Antibody substitutions against a Ner DNA-binding protein

The target is a Ner winged helix-turn-helix DNA-binding domain-containing protein from Rhodobacterales: MLDQNRHKEIKRRLRECGTSITQIARDIGKDQSTVTIVSQGHRKSDPIQRAIAERLGTTAEALFPERYKEENG

The starting antibody Fv, with heavy (H:) and light (L:) chains each numbered sequentially: VH: EVQLVESGGGLVQPGGSLRLSCAASGYTFTDHFMNWVRQAPGKGLEWVGMIHPKSLITRYNQKFKDRFTISVDKSKNTLYLQMNSLRAEDTAVYYCARDEKLGKVLVILYWGQGTLVTVSS VL: DIQMTQSPSSLSASVGDRVTITCRASKTINNELAWYQQKPGKAPKLLIYSASRLQSGVPSRFSGSGSGTDFTLTISSLQPEDFATYYCQQYYLPFYTFGQGTKVEIK

This is the structural model for those sequences.
């Protein structure tokens, strides 16, 4: 599901941490567009979601709760 | 059981340097953010910074980022705090502390006993 | 930076009293707040996370409430072992900040 508000908040919080979606993409060897579409909700990717969450000091389950329903029960 | 043991504290003169160590055991060292938190005598807790030992993602309290460096040695399961250009106000007990996943959040759960650093002429 | 301001700085209360400590964040932190207890000469101990969730092993007389910027730690019936200093801490950003602490003294 698309979540434009969450995506904007992710970009803002990453900027406060001195990084960006572009820098994360570079760090993990992915195209910037691939990380962007995961952040926007067009695609699910556990590795990319964990990479974003780690830079924000949280978990992928907290940041993308709808994508981890099985762990949340 | 999770154990965190700080060492390397002691007396140092202003302008000096000191490296603190935190030996970690009882868990997979590379799975958790590790923190340094300090407490000056009679004062409150002050977060110094954190590092993830696998990704090496590091965050600092901006107050310290020019003088303090956090690092790890994964082969020794050890966290370090390098402190340079020390000042009297850096006198404190320094704790290492480990984040834990509780529910969906990461929060500091485990603490070492602390090591005392005294900066005095 | 997110500043955390605790109130009061200290208080004295009797065994059995209800004690309330407040913590205010300088900007919204949603519910990403923890409470710690520290006894003299010891490391802090986690009491509450996510503003209101009680950590395992913590007595049920401790409770937390609030969201956004205003948070409360309550001890419903103060016990002698609750003599300690209490700290709030935000983890909304990966630049943690603690409140200045609240010292609870038992009369």

All structures and effects described here come from computation, and none was measured in an experiment.

1. The first trial pairs H:I57G with H:K104Y. H:Ile57, in CDR-H2, rests against target Glu54 and Arg55. H:Lys104, in CDR-H3, lies along target Glu61 and Ala62 and hydrogen-bonds to Thr59 through its backbone. Predicted binding is sharply reduced, with no reliable placement of the antibody. Glycine removes a packing side chain and tyrosine removes a positive charge near a glutamate, so either could be responsible.

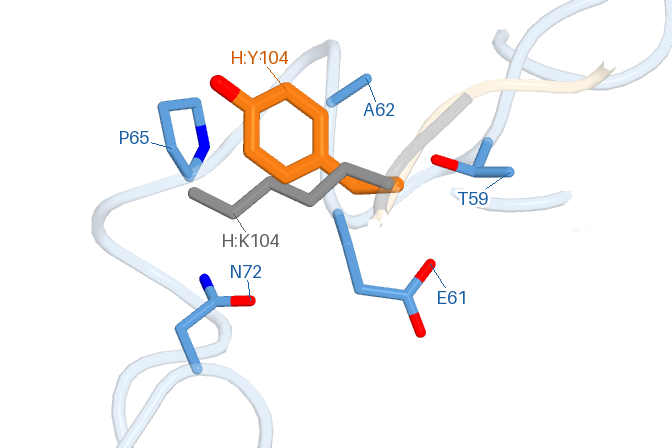
H:K104Y laid onto the earlier pose near target Thr59, Glu61 and Ala62, with the old side chain gray, the new one orange and target residues blue. Only one of the repeated predictions is pictured each time, with dashes for its possible hydrogen bonds; the text counts only contacts that most of the models share.

2. H:K101N and L:F95Y are applied to the starting design. H:Lys101, in CDR-H3, touches target Thr59 and forms a salt bridge with Glu61, while L:Phe95, in CDR-L3, sits against target Cys17. The pair comes out far behind in the prediction and yields no dependable complex. Asparagine cannot form the salt bridge, and tyrosine brings a hydroxyl to a nonpolar contact, but their effects cannot be separated.

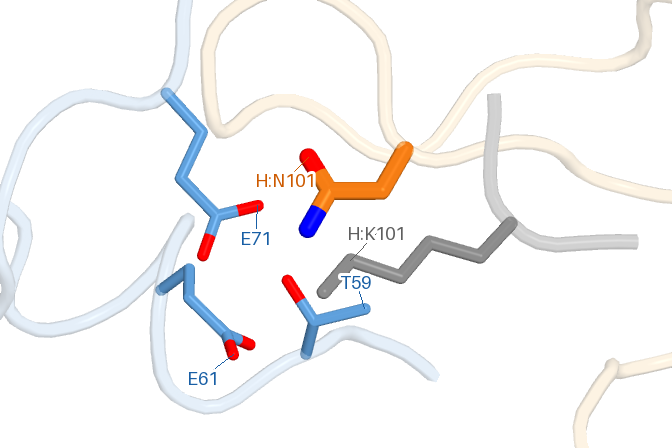
H:K101N with target Thr59, Glu61 and Glu71.

3. H:I57L rearranges the branching of the side chain that lies against target Glu54 and Arg55. Predicted binding is essentially unchanged, and the starting design remains the baseline. Leucine touches the same residues, and elsewhere L:Tyr92 picks up contact with target Arg13. Either aliphatic shape seems able to cover the carbon-rich stems of these charged side chains.

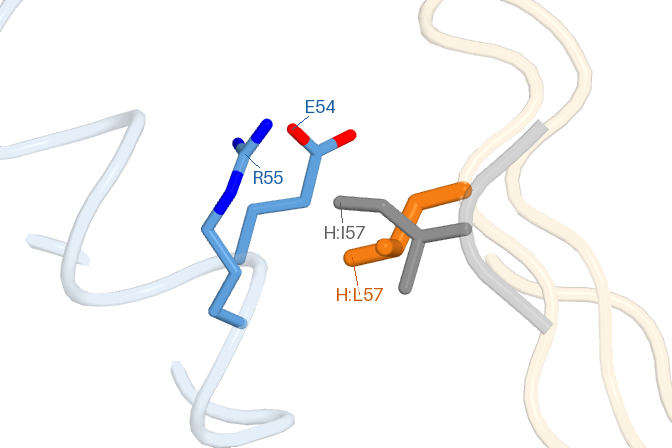
H:I57L beside target Glu54 and Arg55.

4. H:H52K replaces a CDR-H2 histidine that both touches and hydrogen-bonds to Glu54, on a target helix. The variant is predicted to bind better and becomes the baseline. Lysine keeps the packing and now forms a salt bridge with Glu54. Its full positive charge probably suits the carboxylate better than a mostly neutral histidine does. L:Tyr92 again gains contact with Arg13, though that brought no clear benefit in trial 3.

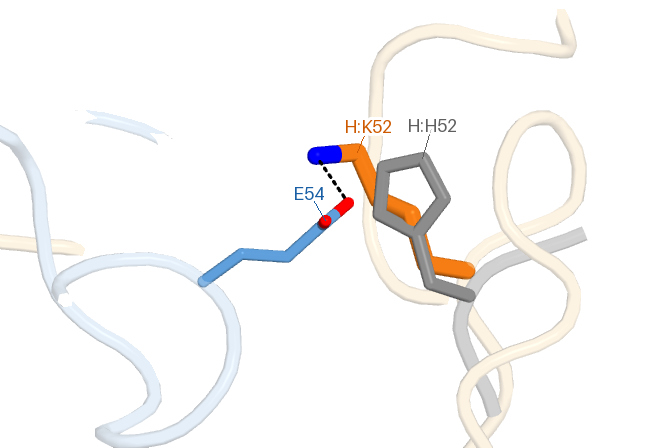
H:H52K beside target Glu54.

5. Next come H:S55A and L:L93I. H:Ser55, in CDR-H2, hydrogen-bonds to target Glu54, and L:Leu93, in CDR-L3, leans on target Glu16. Together they are predicted to be harmful. Alanine, lacking the hydroxyl, only grazes Glu54, while isoleucine leaves Glu16 and just brushes Arg13. Both positions lose a contact, and either loss may matter.

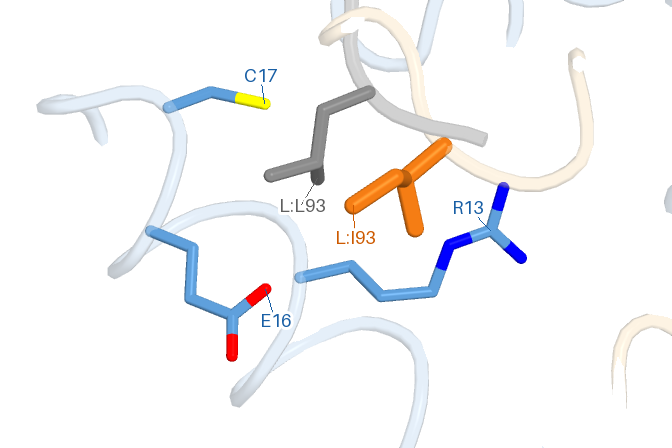
L:L93I with target Arg13, Glu16 and Cys17.

6. L:Y92K and L:F95L alter CDR-L3 together. L:Tyr92 hydrogen-bonds to target Glu9, lies against Arg13 and also bonds to that arginine through its own backbone. L:Phe95 touches target Cys17. This variant is predicted to bind worse. L:Lys92 keeps the backbone bond but loses Glu9 and puts a positive charge near target Arg12, while L:Leu95 makes only faint contact with Glu16. Charge repulsion is a plausible cause, although the pairing leaves that open.

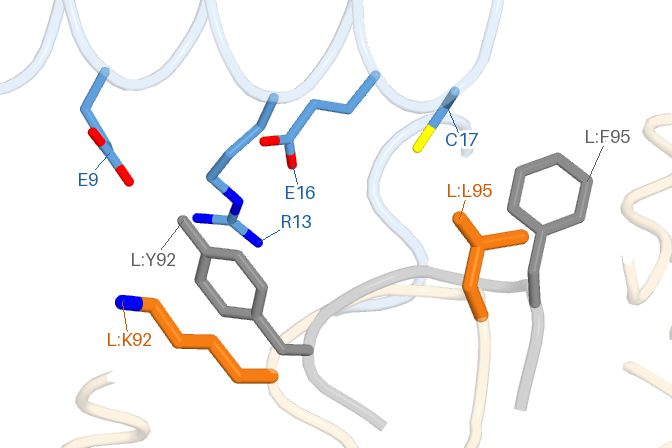
L:Y92K and L:F95L with target Glu9, Arg13, Glu16 and Cys17.

7. H:F33L is combined with L:N30L. H:Phe33, in CDR-H1, presses against target Glu54, whereas L:Asn30, in CDR-L1, has no consistent target contact. Predicted binding falls steeply, and no credible bound arrangement emerges. The aromatic ring may help enclose Glu54 in a way leucine cannot, though an indirect effect of the light-chain substitution is also possible.

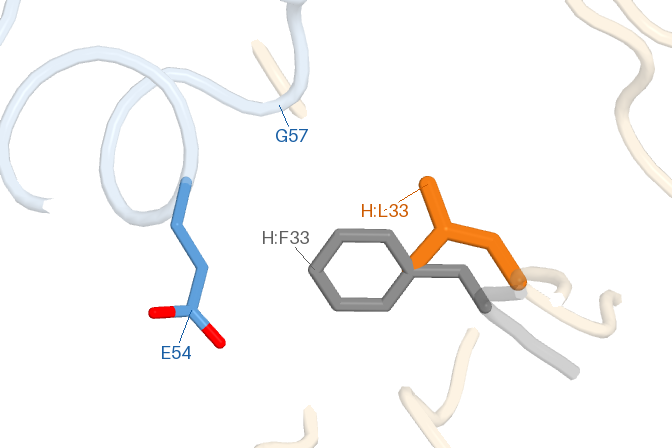
H:F33L near target Glu54 and Gly57.

8. This trial makes H:I57N and H:K101Y. H:Ile57 covers target Glu54 and Arg55, and in the current baseline H:Lys101 touches Thr59 and forms salt bridges with Glu61 and Glu71. The combination is predicted to be very harmful, leaving the antibody's position uncertain. As in trials 1 and 2, the loss of an aliphatic side chain at H:57 or of the charge at H:101 is a reasonable suspect.

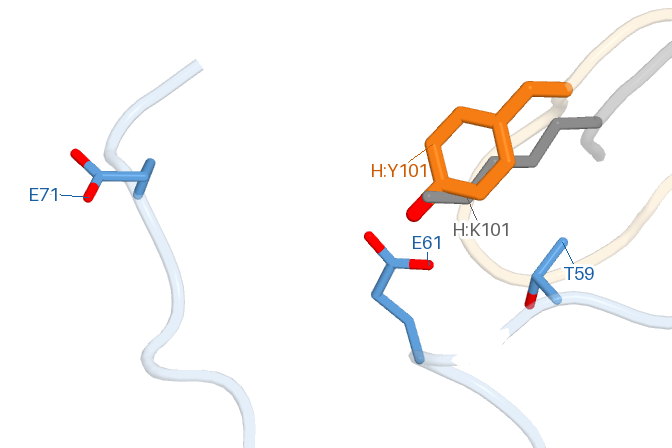
H:K101Y with target Thr59, Glu61 and Glu71.

9. L:P94H replaces the CDR-L3 proline nestled against target Cys17 and Leu56. The prediction puts it about level with the baseline, which is retained. The antibody adopts a different pose, however, with histidine hydrogen-bonding to target Thr58 and touching Thr58 and Ala62. Because the arrangement has changed, the tie does not show that histidine fits the site proline occupied.

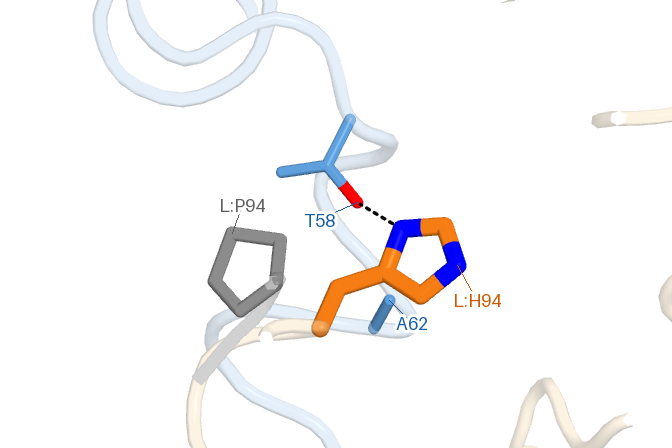
L:P94H near target Thr58 and Ala62, with the old binder laid onto the new pose.

10. H:I57D and H:R59Y both fall in CDR-H2. H:Ile57 contacts target Glu54 and Arg55, and H:Arg59 hydrogen-bonds to the backbone of Arg55. The variant is predicted to bind much worse, and its docking cannot be trusted. Aspartate would bring a negative charge close to Glu54, and the tyrosine substitution removes a positive one from the same loop. Either might disfavor this patch.

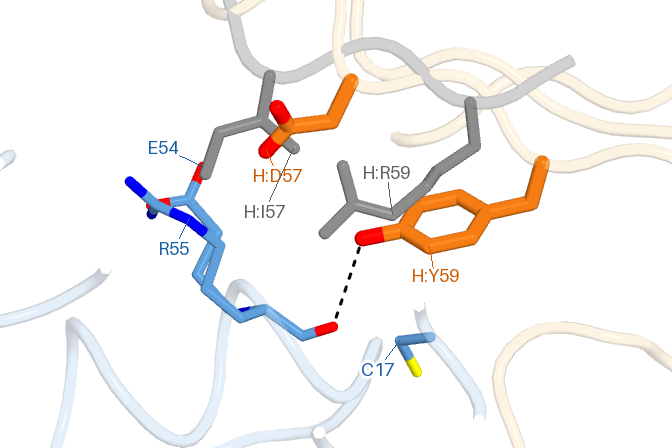
H:I57D and H:R59Y with target Cys17, Glu54 and Arg55.

11. L:Y92K now appears alone, replacing the tyrosine that engages target Glu9 and Arg13. Predicted binding is reduced. The backbone bond to Arg13 survives, but the Glu9 bond and the ring's packing are gone, and lysine again sits near Arg12. This arginine-rich helix face seems to prefer a neutral aromatic to a cation. L:Y92K could therefore account for the result of trial 6 by itself.

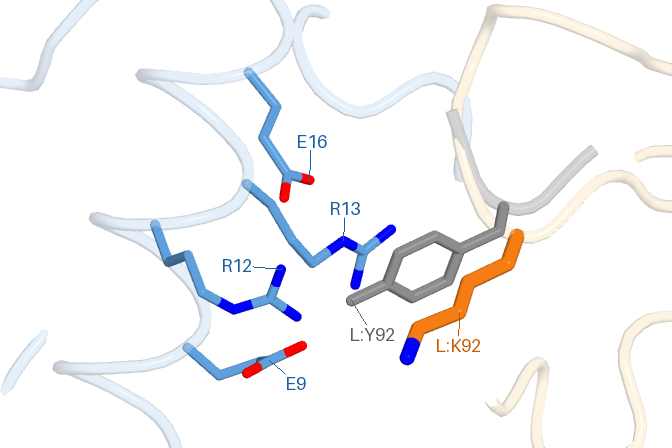
L:Y92K with target Glu9, Arg12, Arg13 and Glu16.

12. H:L106F is paired with L:F95L. H:Leu106, in CDR-H3, lies over the target loop at Thr58 and Thr59, and L:Phe95 meets Cys17. Predicted binding is greatly improved, and both substitutions enter the baseline. Each new side chain keeps its predecessor's partners. Elsewhere, H:Arg59 reaches Cys17 and the backbone of L:Asp1 bonds to Glu16, while H:Lys101 loses its salt bridges. The contacts alone do not explain so large a gain or show which substitution supplies it.

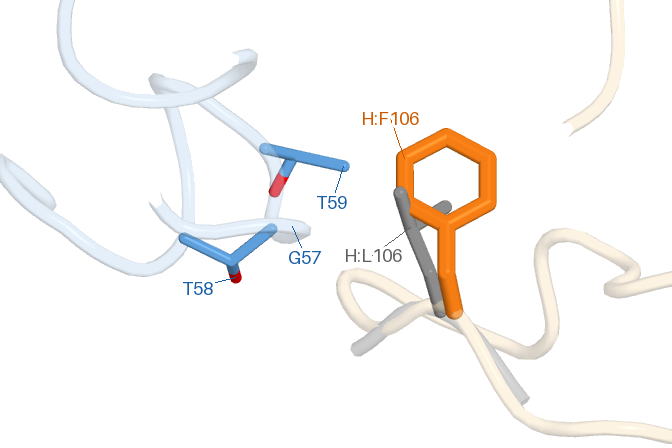
H:L106F with target Gly57, Thr58 and Thr59.

13. H:R59Y and H:F106S are tried together. H:Arg59 touches target Cys17 and bonds to the Arg55 backbone, while H:Phe106 covers Thr58 and Thr59. In the prediction, the pair lands far behind the baseline. Tyrosine preserves arginine's contacts, but serine leaves the threonines and scarcely reaches Gly57. H:Lys101 regains Glu61, L:Asn30 bonds to Glu9 and L:Tyr92 to Arg12, while L:Asp1 loses Glu16. Lost packing at H:106 is the likelier cause, though H:R59Y cannot be cleared.

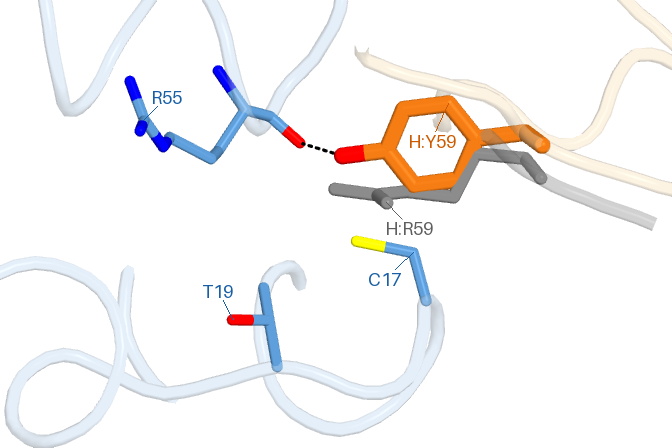
H:R59Y with target Cys17, Thr19 and Arg55.

14. H:F106L returns leucine to the position over target Thr58 and Thr59. It is predicted to be harmless but no real help, so the baseline keeps phenylalanine. Leucine contacts both threonines and Gly57, H:Phe33 regains contact with Glu54, and H:Lys101 pairs with Glu61. Either large hydrophobic residue apparently serves here, which points to L:F95L as the main source of the gain in trial 12. Leucine may fit more comfortably beside Cys17, at least with L:Tyr92 in place.

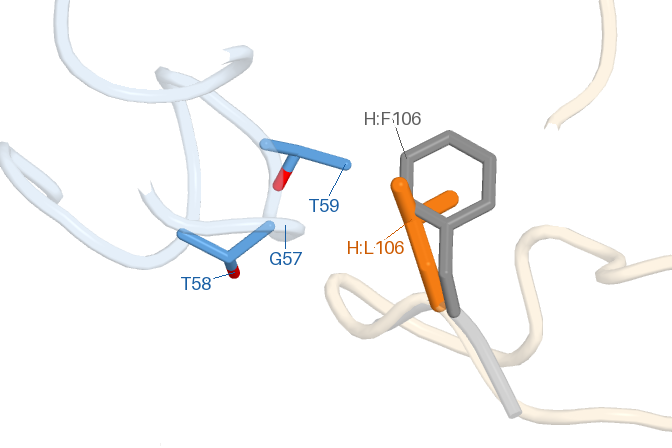
H:F106L with target Gly57, Thr58 and Thr59.

15. H:K104R is made along with H:F106L. H:Lys104 lies along target Glu61 and Ala62 with its backbone bonded to Thr59, and H:Phe106 covers Thr58 and Thr59. The variant comes out ahead in the prediction and becomes the baseline. Arginine keeps lysine's contacts, adds packing against Pro65 and hydrogen-bonds to the backbones of Glu61, Pro65 and Lys69. H:Leu106 holds the threonines, H:Phe33 and H:Lys101 recover their contacts as in trial 14, and L:Asp1 loses Glu16. Since H:F106L alone made little difference, the gain probably comes from arginine, whose guanidinium group can bridge several backbone carbonyls.

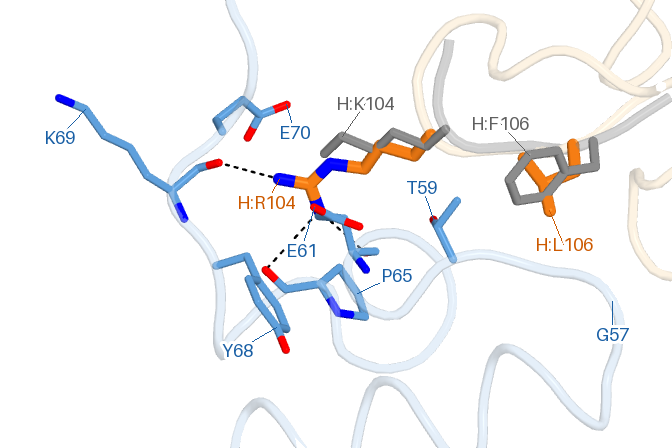
H:K104R and H:F106L with target Thr59, Glu61, Pro65 and Lys69.

16. H:K101L and H:R104G both alter CDR-H3. H:Lys101 touches target Thr59 and pairs with Glu61 and Glu71, while H:Arg104 engages Thr59, Glu61, Ala62, Pro65 and Lys69. Predicted binding is much reduced, and the model finds no convincing way to seat the antibody. Removing both positive charges beside an acidic patch, along with arginine's backbone-binding side chain, is a likely reason, but the share of each is unknown.

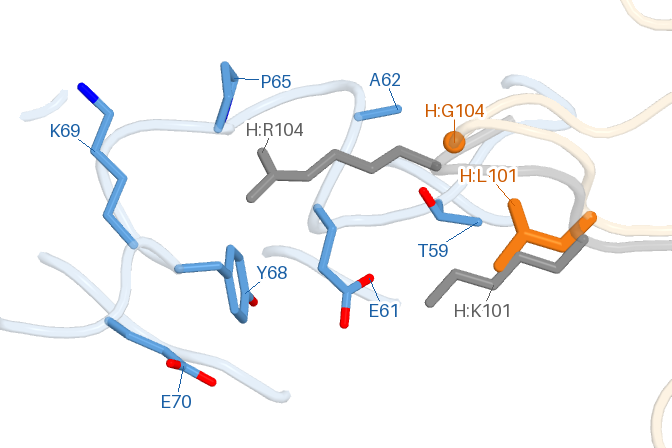
H:R104G and H:K101L with target Thr59, Glu61, Ala62, Pro65 and Lys69.

The best design overall comes from trial 15 and carries H:H52K, H:K104R and L:F95L. It is predicted to bind far better than the start, with a confidently modelled interface.

Its sequence: VH: EVQLVESGGGLVQPGGSLRLSCAASGYTFTDHFMNWVRQAPGKGLEWVGMIKPKSLITRYNQKFKDRFTISVDKSKNTLYLQMNSLRAEDTAVYYCARDEKLGRVLVILYWGQGTLVTVSS VL: DIQMTQSPSSLSASVGDRVTITCRASKTINNELAWYQQKPGKAPKLLIYSASRLQSGVPSRFSGSGSGTDFTLTISSLQPEDFATYYCQQYYLPLYTFGQGTKVEIK

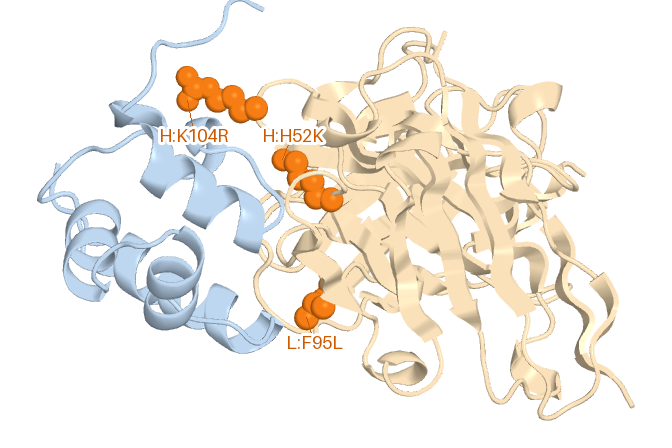
The final complex, with the target pale blue, the binder pale orange and side chains that differ from the start as orange spheres.

Against this target, the predictions favor positive side chains at two acidic sites. At target Glu54, lysine at H:52 supplies a salt bridge, supported by a ring at H:33, a hydroxyl at H:55 and isoleucine or leucine at H:57, while H:Arg59 holds the neighboring Arg55 backbone. Around target Glu61, arginine at H:104 engages exposed backbone, and H:Lys101 pairs with Glu61 and Glu71, although those bridges come and go among well-ranked designs.

The predictions also favor nonpolar cover between the charges: leucine or phenylalanine at H:106 over Thr58 and Thr59, leucine at L:95 beside Cys17, and proline at L:94 against Cys17 and Leu56 in this pose. On the helix bearing Glu9, Arg12 and Arg13, they favor tyrosine at L:92, with L:Leu93 and L:Lys27 meeting Glu16 nearby.

The clearest thing to avoid is lysine at L:92, near Arg12. The predictions also disfavor variants that remove the charge at H:59, H:101 or H:104, put small or polar residues at H:57 or H:106, or trim H:Phe33 or H:Ser55. Those substitutions were tested only in pairs, so each individual warning is less certain.